Student: How does a binder grip a surface where acidic, basic and greasy side chains lie close together? Our target is a DUF2283 domain-containing protein from the FCB group.

Target: MKTVSLQITYRKGKPFAAYIYLSRRNGQKSVRTEAISEDFLIDYAQDETPLGIEIVSPGMVSIDEIQAVFDRLRISRPPRIELEPLKAA

Starting nanobody: EVQLVESGGGLVQPGGSLRLSCAASGFTRPILYMSWVRQAPGKGLEWVATIDEDGSDKDYVDSVKGRFTISRDNAKKSLYLQMNSLRAEDTAVYYCAKETSLKRFGPYRGQGTLVTVSS

In silico complex, binder last:
């Protein structure tokens, strides 16, 4: 099972945002953020390693759209089961 | 392309009022939370107020409670800030922003409108 960490943030009991933490080396910190669409932000380390994906409106994107972001970043797709909590939201 | 454009800033005396406006365009999804943030000369960004998608939930930084009112008109895709009882400390560039997680405003923020409160 490929490891990603998914965080869903709620406001007033409703999903507000979600964040997928990607692998990072030695406590790398985000120094640059790219809005690749109105739905997705990518945080990058100084060496341009992608550190995380913010899902701006988590209830409005499909799992397929999320996995396409992994393809764009050229990193392995997570198993769909790891993204299923977004569908419950 | 998504765009946010602020207007309504100006020079005003302490105790005066201004109404800021923000026009949003290019968004294809509902904008869940919209915010005003401000930057005083030489300072970092300070969050001022947030309003949810239907206007039923509004939140303000303590220093403006009772003086500022945030509102939105979803048919016009517009955000407003009514500023009353202005003080010198309110002097700043005010930005309209779509809030994302963790009070992130950078990707969806306009170019700002200057409010100067003379002391």
């Amino acid at each position: 099972m490929k490891t990603v960490s998914l965080q869903i943030t709620y406001r007033k009991g409703k999903p507000f945002a979600a964040y997928i933490y990607l692998s990072r080396r030695n406590g790398q910190k985000s120094v640059r953020t790219e809005a690749i669409s109105e739905d997705f932000l990518i945080d990058y380390a100084q060496d341009e390693t992608p550190l995380g994906i913010e899902i701006v409106s988590p209830g409005m994107v499909s799992i397929d759209e999320i996995q396409a972001v992994f393809d764009r970043l050229r990193i392995s797709r997570p198993p769909r089961i790891e993204l299923e909590p977004l569908k419950a939201a | 392309e998504v765009q946010l454009v602020e207007s309504g800033g100006g020079l005003v005396q302490p105790g005066g009022s201004l109404r800021l406006s923000c026009a949003a365009s290019g968004f294809t999804r509902p904008i869940l939370y919209m915010s005003w943030v401000r930057q005083a000369p030489g300072k970092g960004l300070e969050w001022v107020a947030t309003i949810d998608e239907d206007g039923s939930d509004k939140d303000y930084v303590d220093s403006v409670k009772g003086r500022f009112t945030i509102s939105r008109d979803n048919a016009k895709k517009s955000l407003y800030l009514q500023m009353n009882s202005l003080r010198a400390e309110d002097t700043a560039v005010y930005y309209c922003a779509k809030e994302t997680s963790l009070k992130r405003f950078g990707p969806y923020r306009g170019q700002g409108t200057l409010v100067t409160v003379s002391s």

Tutor: It has to cover nonpolar patches without burying unpaired charges. All structures and binding effects here are computed, and only experiments could confirm them. Numbering is sequential along each chain, and replacements are always in the binder.

Student: Leu32 grazes target Pro15 and Phe16, Asp57 pairs with target Lys12, and Tyr108 contacts target Leu41 and the Ser37 and Glu38 backbone. How does L32Q+D57Q+Y108K bind compared with the start?

Tutor: Far more weakly, by prediction, so the start remains our baseline. No reliable pose emerges. Losing a salt bridge and an aromatic contact may contribute, but no replacement can be singled out.

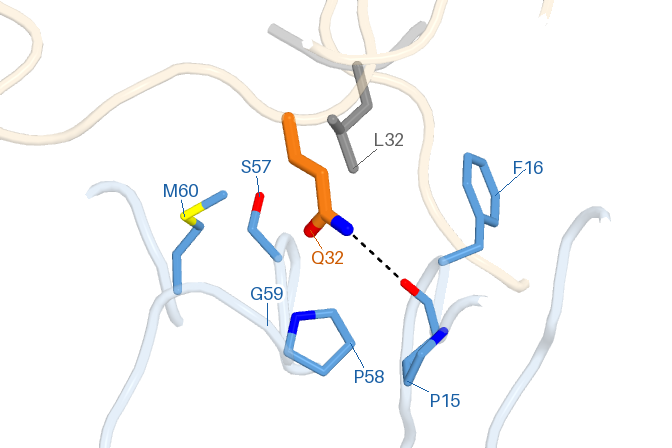
L32Q near target Pro15, Phe16 and Met60, with the old side chain gray, the new orange and target residues blue. These views use one predicted model apiece and draw its polar contacts as dashes; only those that persist from model to model count as bonds in the text.

Student: Thr28 hydrogen-bonds to target Glu38, Thr100 to target Glu54, and both Thr100 and Pro107 touch target Leu41. Would T28N+T100F+P107K hurt binding?

Tutor: Yes, it's predicted to hurt badly, leaving the pose uncertain. Added bulk or charge may fit poorly against the target's strands.

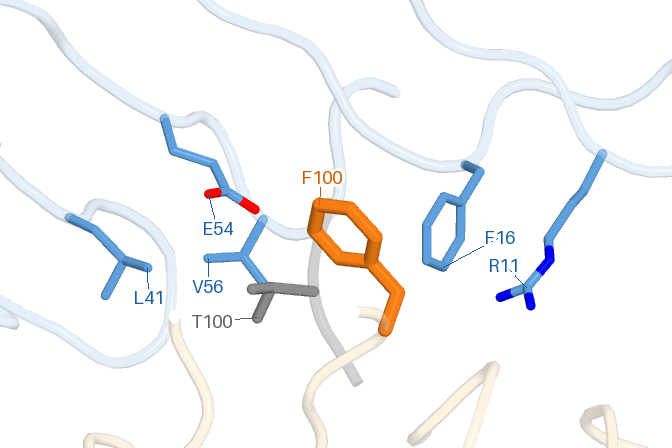
T100F laid onto the baseline pose, near target Leu41, Glu54 and Val56.

Student: Arg29 in CDR1 touches target Glu38 and Met60 and forms salt bridges with target Asp39 and Glu65. Does R29K damage binding?

Tutor: It doesn't; modelled binding is stable, and the baseline stays. Lysine keeps both bridges, suggesting that either positive side chain serves.

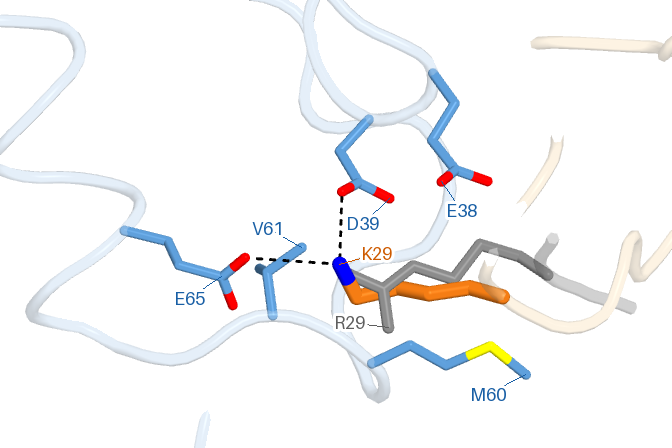
R29K beside target Asp39, Met60 and Glu65.

Student: In CDR3, Lys98 brushes target Glu38, Ser101 hydrogen-bonds to target Glu54, and Lys103 has no steady partner. Is K98D+S101R+K103S worse than the baseline?

Tutor: Yes, it is predicted to be much worse, with no dependable pose. Repulsion between Asp98 and target Glu38 is one possibility, though three things change together.

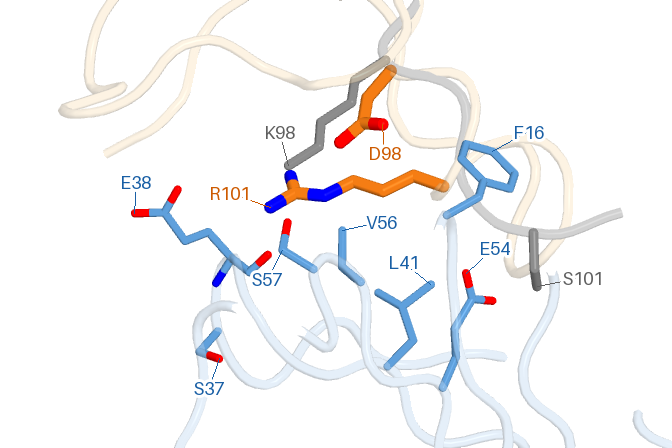
S101R and K98D laid onto the baseline pose, near target Glu38, Glu54 and Val56.

Student: Leu102 in CDR3 makes no lasting contact. How does L102R compare?

Tutor: It is expected to bind much as the baseline does, and isn't kept. Arg102 reaches target Tyr19, while binder Thr100 loses target Glu54 and Val56, so gains and losses may cancel.

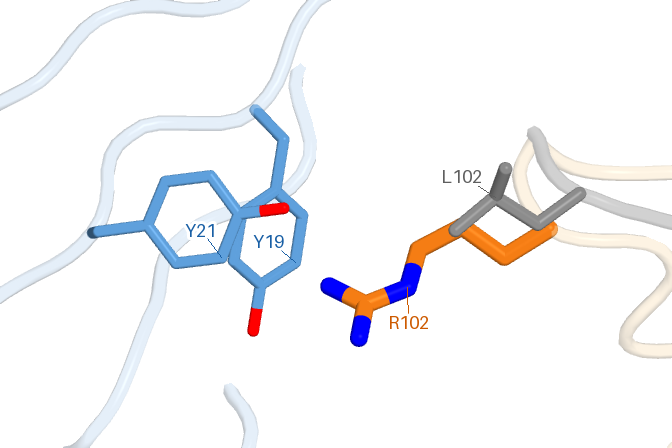
L102R near target Tyr19 and Tyr21.

Student: Pro30 in CDR1 rests against target Met60. Would P30I hurt?

Tutor: No, the prediction shows no real effect, and proline stays. Isoleucine also meets that methionine, probably supplying similar nonpolar contact.

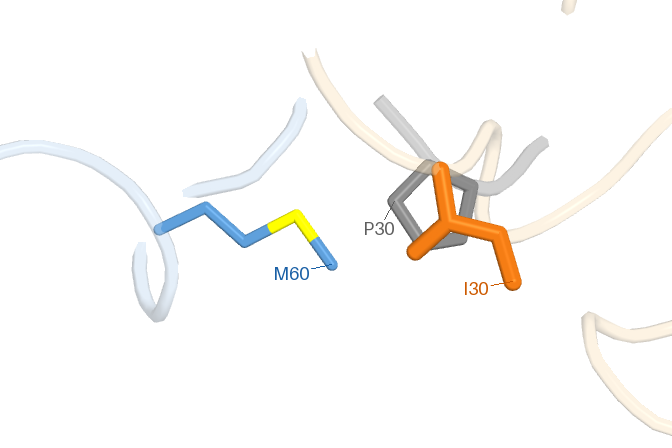
P30I beside target Met60.

Student: Phe27 skims target Glu38, while Thr28 and Tyr108 hydrogen-bond to it. Does F27Q+T28I+Y108L damage binding?

Tutor: It does; computed binding suffers, and the pose is unresolved. Removing two hydroxyls and two rings could cost both hydrogen bonds and packing.

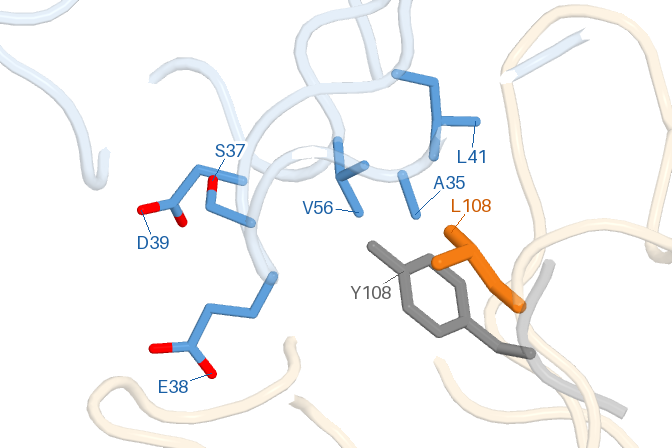
Y108L near target Ser37, Glu38 and Leu41.

Student: Tyr108 in CDR3 lies against target Leu41 and bonds to the backbone nearby. Is Y108S alone worse than the baseline?

Tutor: Yes, it is predicted to be worse, without a trustworthy pose. Serine keeps a hydroxyl but probably lacks the ring's reach and packing surface.

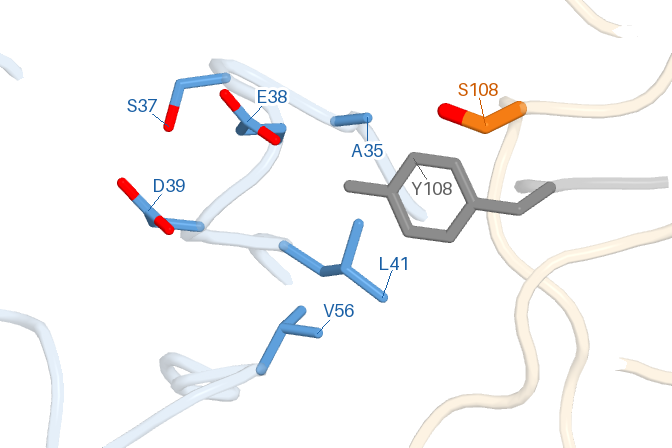
Y108S near target Ser37, Glu38 and Leu41.

Student: Glu53 in CDR2 has no stable target contact. How does E53D bind?

Tutor: About like the baseline in the model, so it isn't adopted. Aspartate keeps the charge and also finds no partner, which likely explains the indifference.

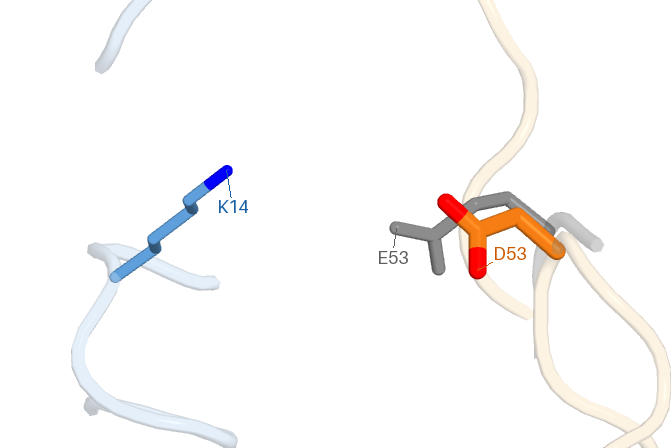
E53D near target Lys14.

Student: Arg29 pairs with target Asp39 and Glu65, Leu102 is unengaged, and Arg104 bonds to target Thr33, Asp43 and Glu54. Would R29K+L102R+R104P hurt?

Tutor: No, it's actually predicted to help, and this design becomes the baseline. Lys29 keeps its bridges, Pro104 makes no steady contact, and Arg102 inherits Arg104's partners while also touching target Leu41. R29K and L102R are each neutral alone, so removing Arg104 may free the acidic patch for Arg102, but the gain belongs to the combination.

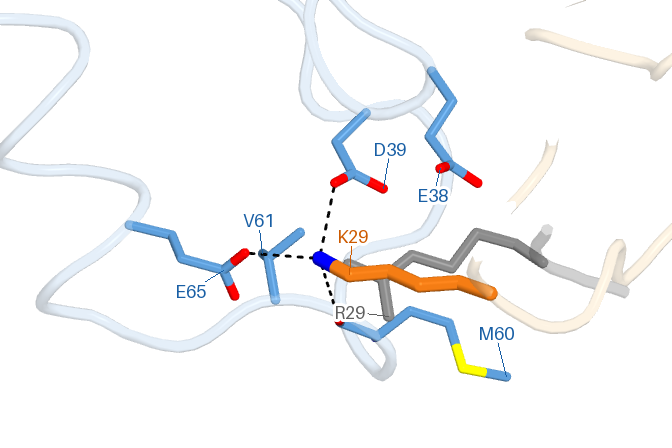
R29K beside target Glu38, Asp39, Met60 and Glu65.

Student: Leu32 in CDR1 now sits against target Ser57 and Met60. Does L32I damage binding?

Tutor: It doesn't; predicted binding improves, and Ile32 joins the baseline. It keeps only the methionine contact. Its different branching might suit the loop, but the contacts don't explain the gain.

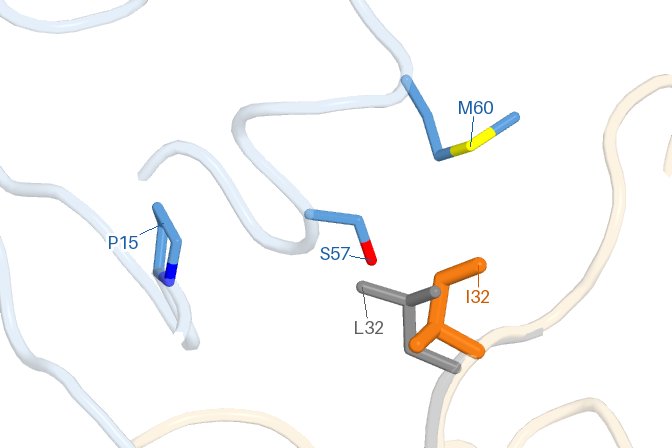
L32I near target Pro15, Ser57 and Met60.

Student: Ser101 hydrogen-bonds to target Glu54 through both backbone and side chain. Is S101L worse?

Tutor: No, it is computed to be better and is carried forward. Leucine keeps the backbone bond and nestles against target Thr9, Phe16, Ala17, Tyr19 and Glu54. Burying that largely nonpolar surface probably outweighs the lost hydroxyl bond.

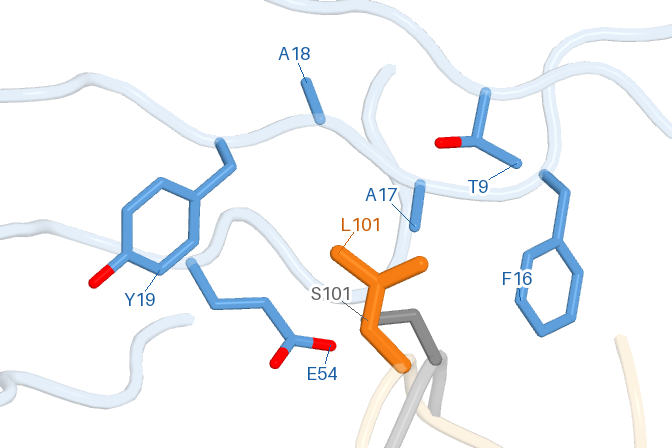
S101L among target Thr9, Phe16, Ala17, Tyr19 and Glu54.

Student: Neighboring Thr100 touches target Val56. How does T100K compare with this baseline?

Tutor: It is predicted to bind far more weakly, with no settled pose. A long, charged side chain probably fits poorly beside valine, and threonine stays.

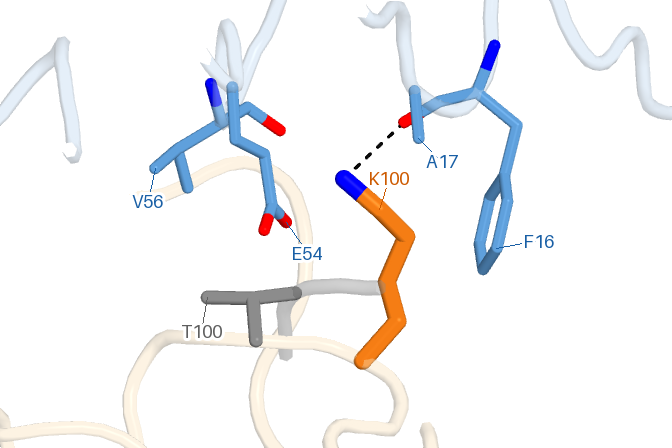
T100K near target Phe16, Glu54 and Val56.

Student: Lys98 now hydrogen-bonds to the target's Glu38 backbone and touches its Val56. Would K98Q hurt?

Tutor: Yes, it's predicted to hurt greatly, so lysine stays. Glutamine keeps the valine contact but loses the bond, and binder Tyr108 loses target Leu41. Lysine's reach and charge seem important near this acidic loop.

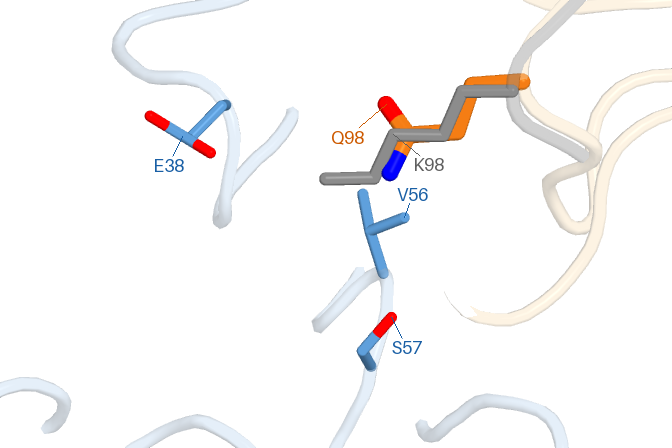
K98Q near target Glu38, Val56 and Ser57.

Student: Pro30 still leans on target Met60. Does P30T damage binding?

Tutor: It doesn't; modelled binding holds, and the baseline is unchanged. Threonine only grazes the methionine, suggesting that close packing here matters little.

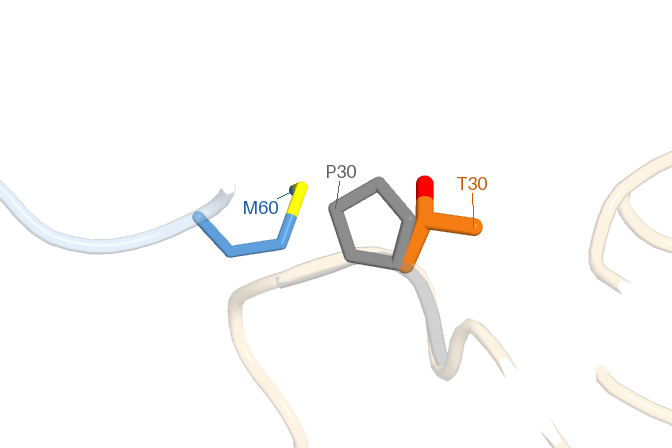
P30T beside target Met60.

Student: Thr28 bonds to target Glu38 through backbone and side chain. Is T28N worse?

Tutor: No, it is predicted to be about equivalent, and isn't kept. Only the backbone bond remains, so the side-chain bond appears dispensable.

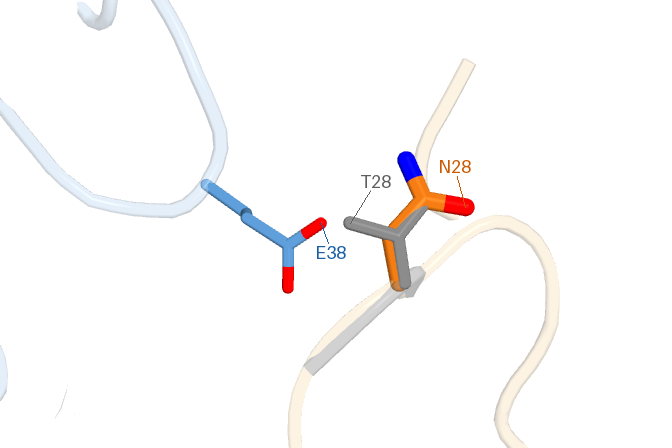
T28N beside target Glu38.

Student: Gly26 brushes target Glu38, Pro30 meets target Met60, and Leu101 covers the patch around target Phe16. How does G26D+P30A+L101F bind?

Tutor: Far more weakly than the baseline, by prediction, so it is dropped. Phe101 loses target Phe16 and Tyr19, Ala30 scarcely reaches target Met60, and Asp26 puts negative charge near target Glu38. Poor ring fit or repulsion could contribute, but their effects aren't separable.

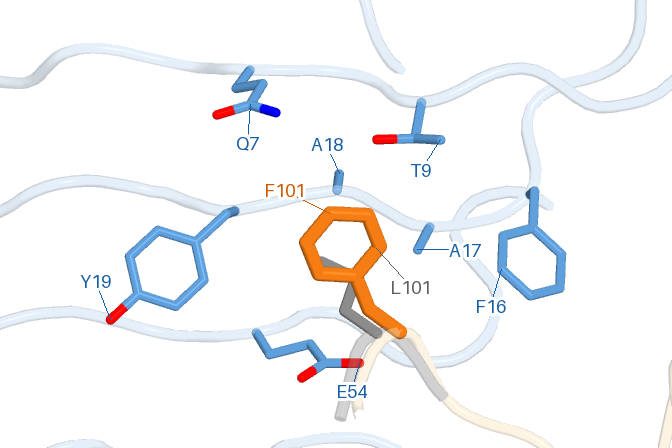
L101F among target Thr9, Phe16, Ala17, Tyr19 and Glu54.

Student: Which design is best overall?

Tutor: The one carrying R29K+L32I+S101L+L102R+R104P, predicted to bind far better than the start, with a confidently modelled interface.

Final sequence: EVQLVESGGGLVQPGGSLRLSCAASGFTKPIIYMSWVRQAPGKGLEWVATIDEDGSDKDYVDSVKGRFTISRDNAKKSLYLQMNSLRAEDTAVYYCAKETLRKPFGPYRGQGTLVTVSS

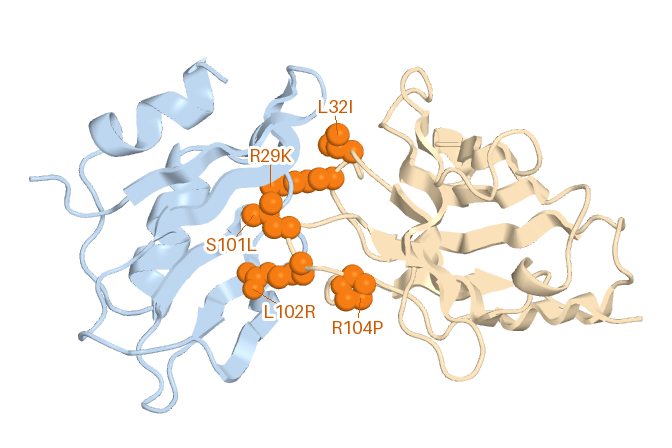
The final complex, with the target pale blue, the binder pale orange and side chains differing from the start as orange spheres.

Student: What does this target want from a binder?

Tutor: The predictions favor matched charges around nonpolar packing. Binder position 29 takes lysine or arginine against target Asp39 and Glu65. Arg102, accompanied by Pro104, pairs with target Asp43 and Glu54, while Lys98 reaches the target's Glu38 backbone. Binder Asp52, Asp57, Asp59 and Glu99 meet target Arg11, Lys12 and Lys14, though none is tested alone.

For packing, they favor leucine at binder position 101 against target Phe16 and Tyr19, isoleucine at 32 against target Met60, compact threonine at 100 beside target Val56, and tyrosine at 108 over target Leu41. Binder positions 28, 30 and 53 tolerate the single replacements tried. The predictions argue against shrinking Tyr108, neutralizing Lys98 or putting lysine at 100, and, less certainly, against phenylalanine at 100 or 101.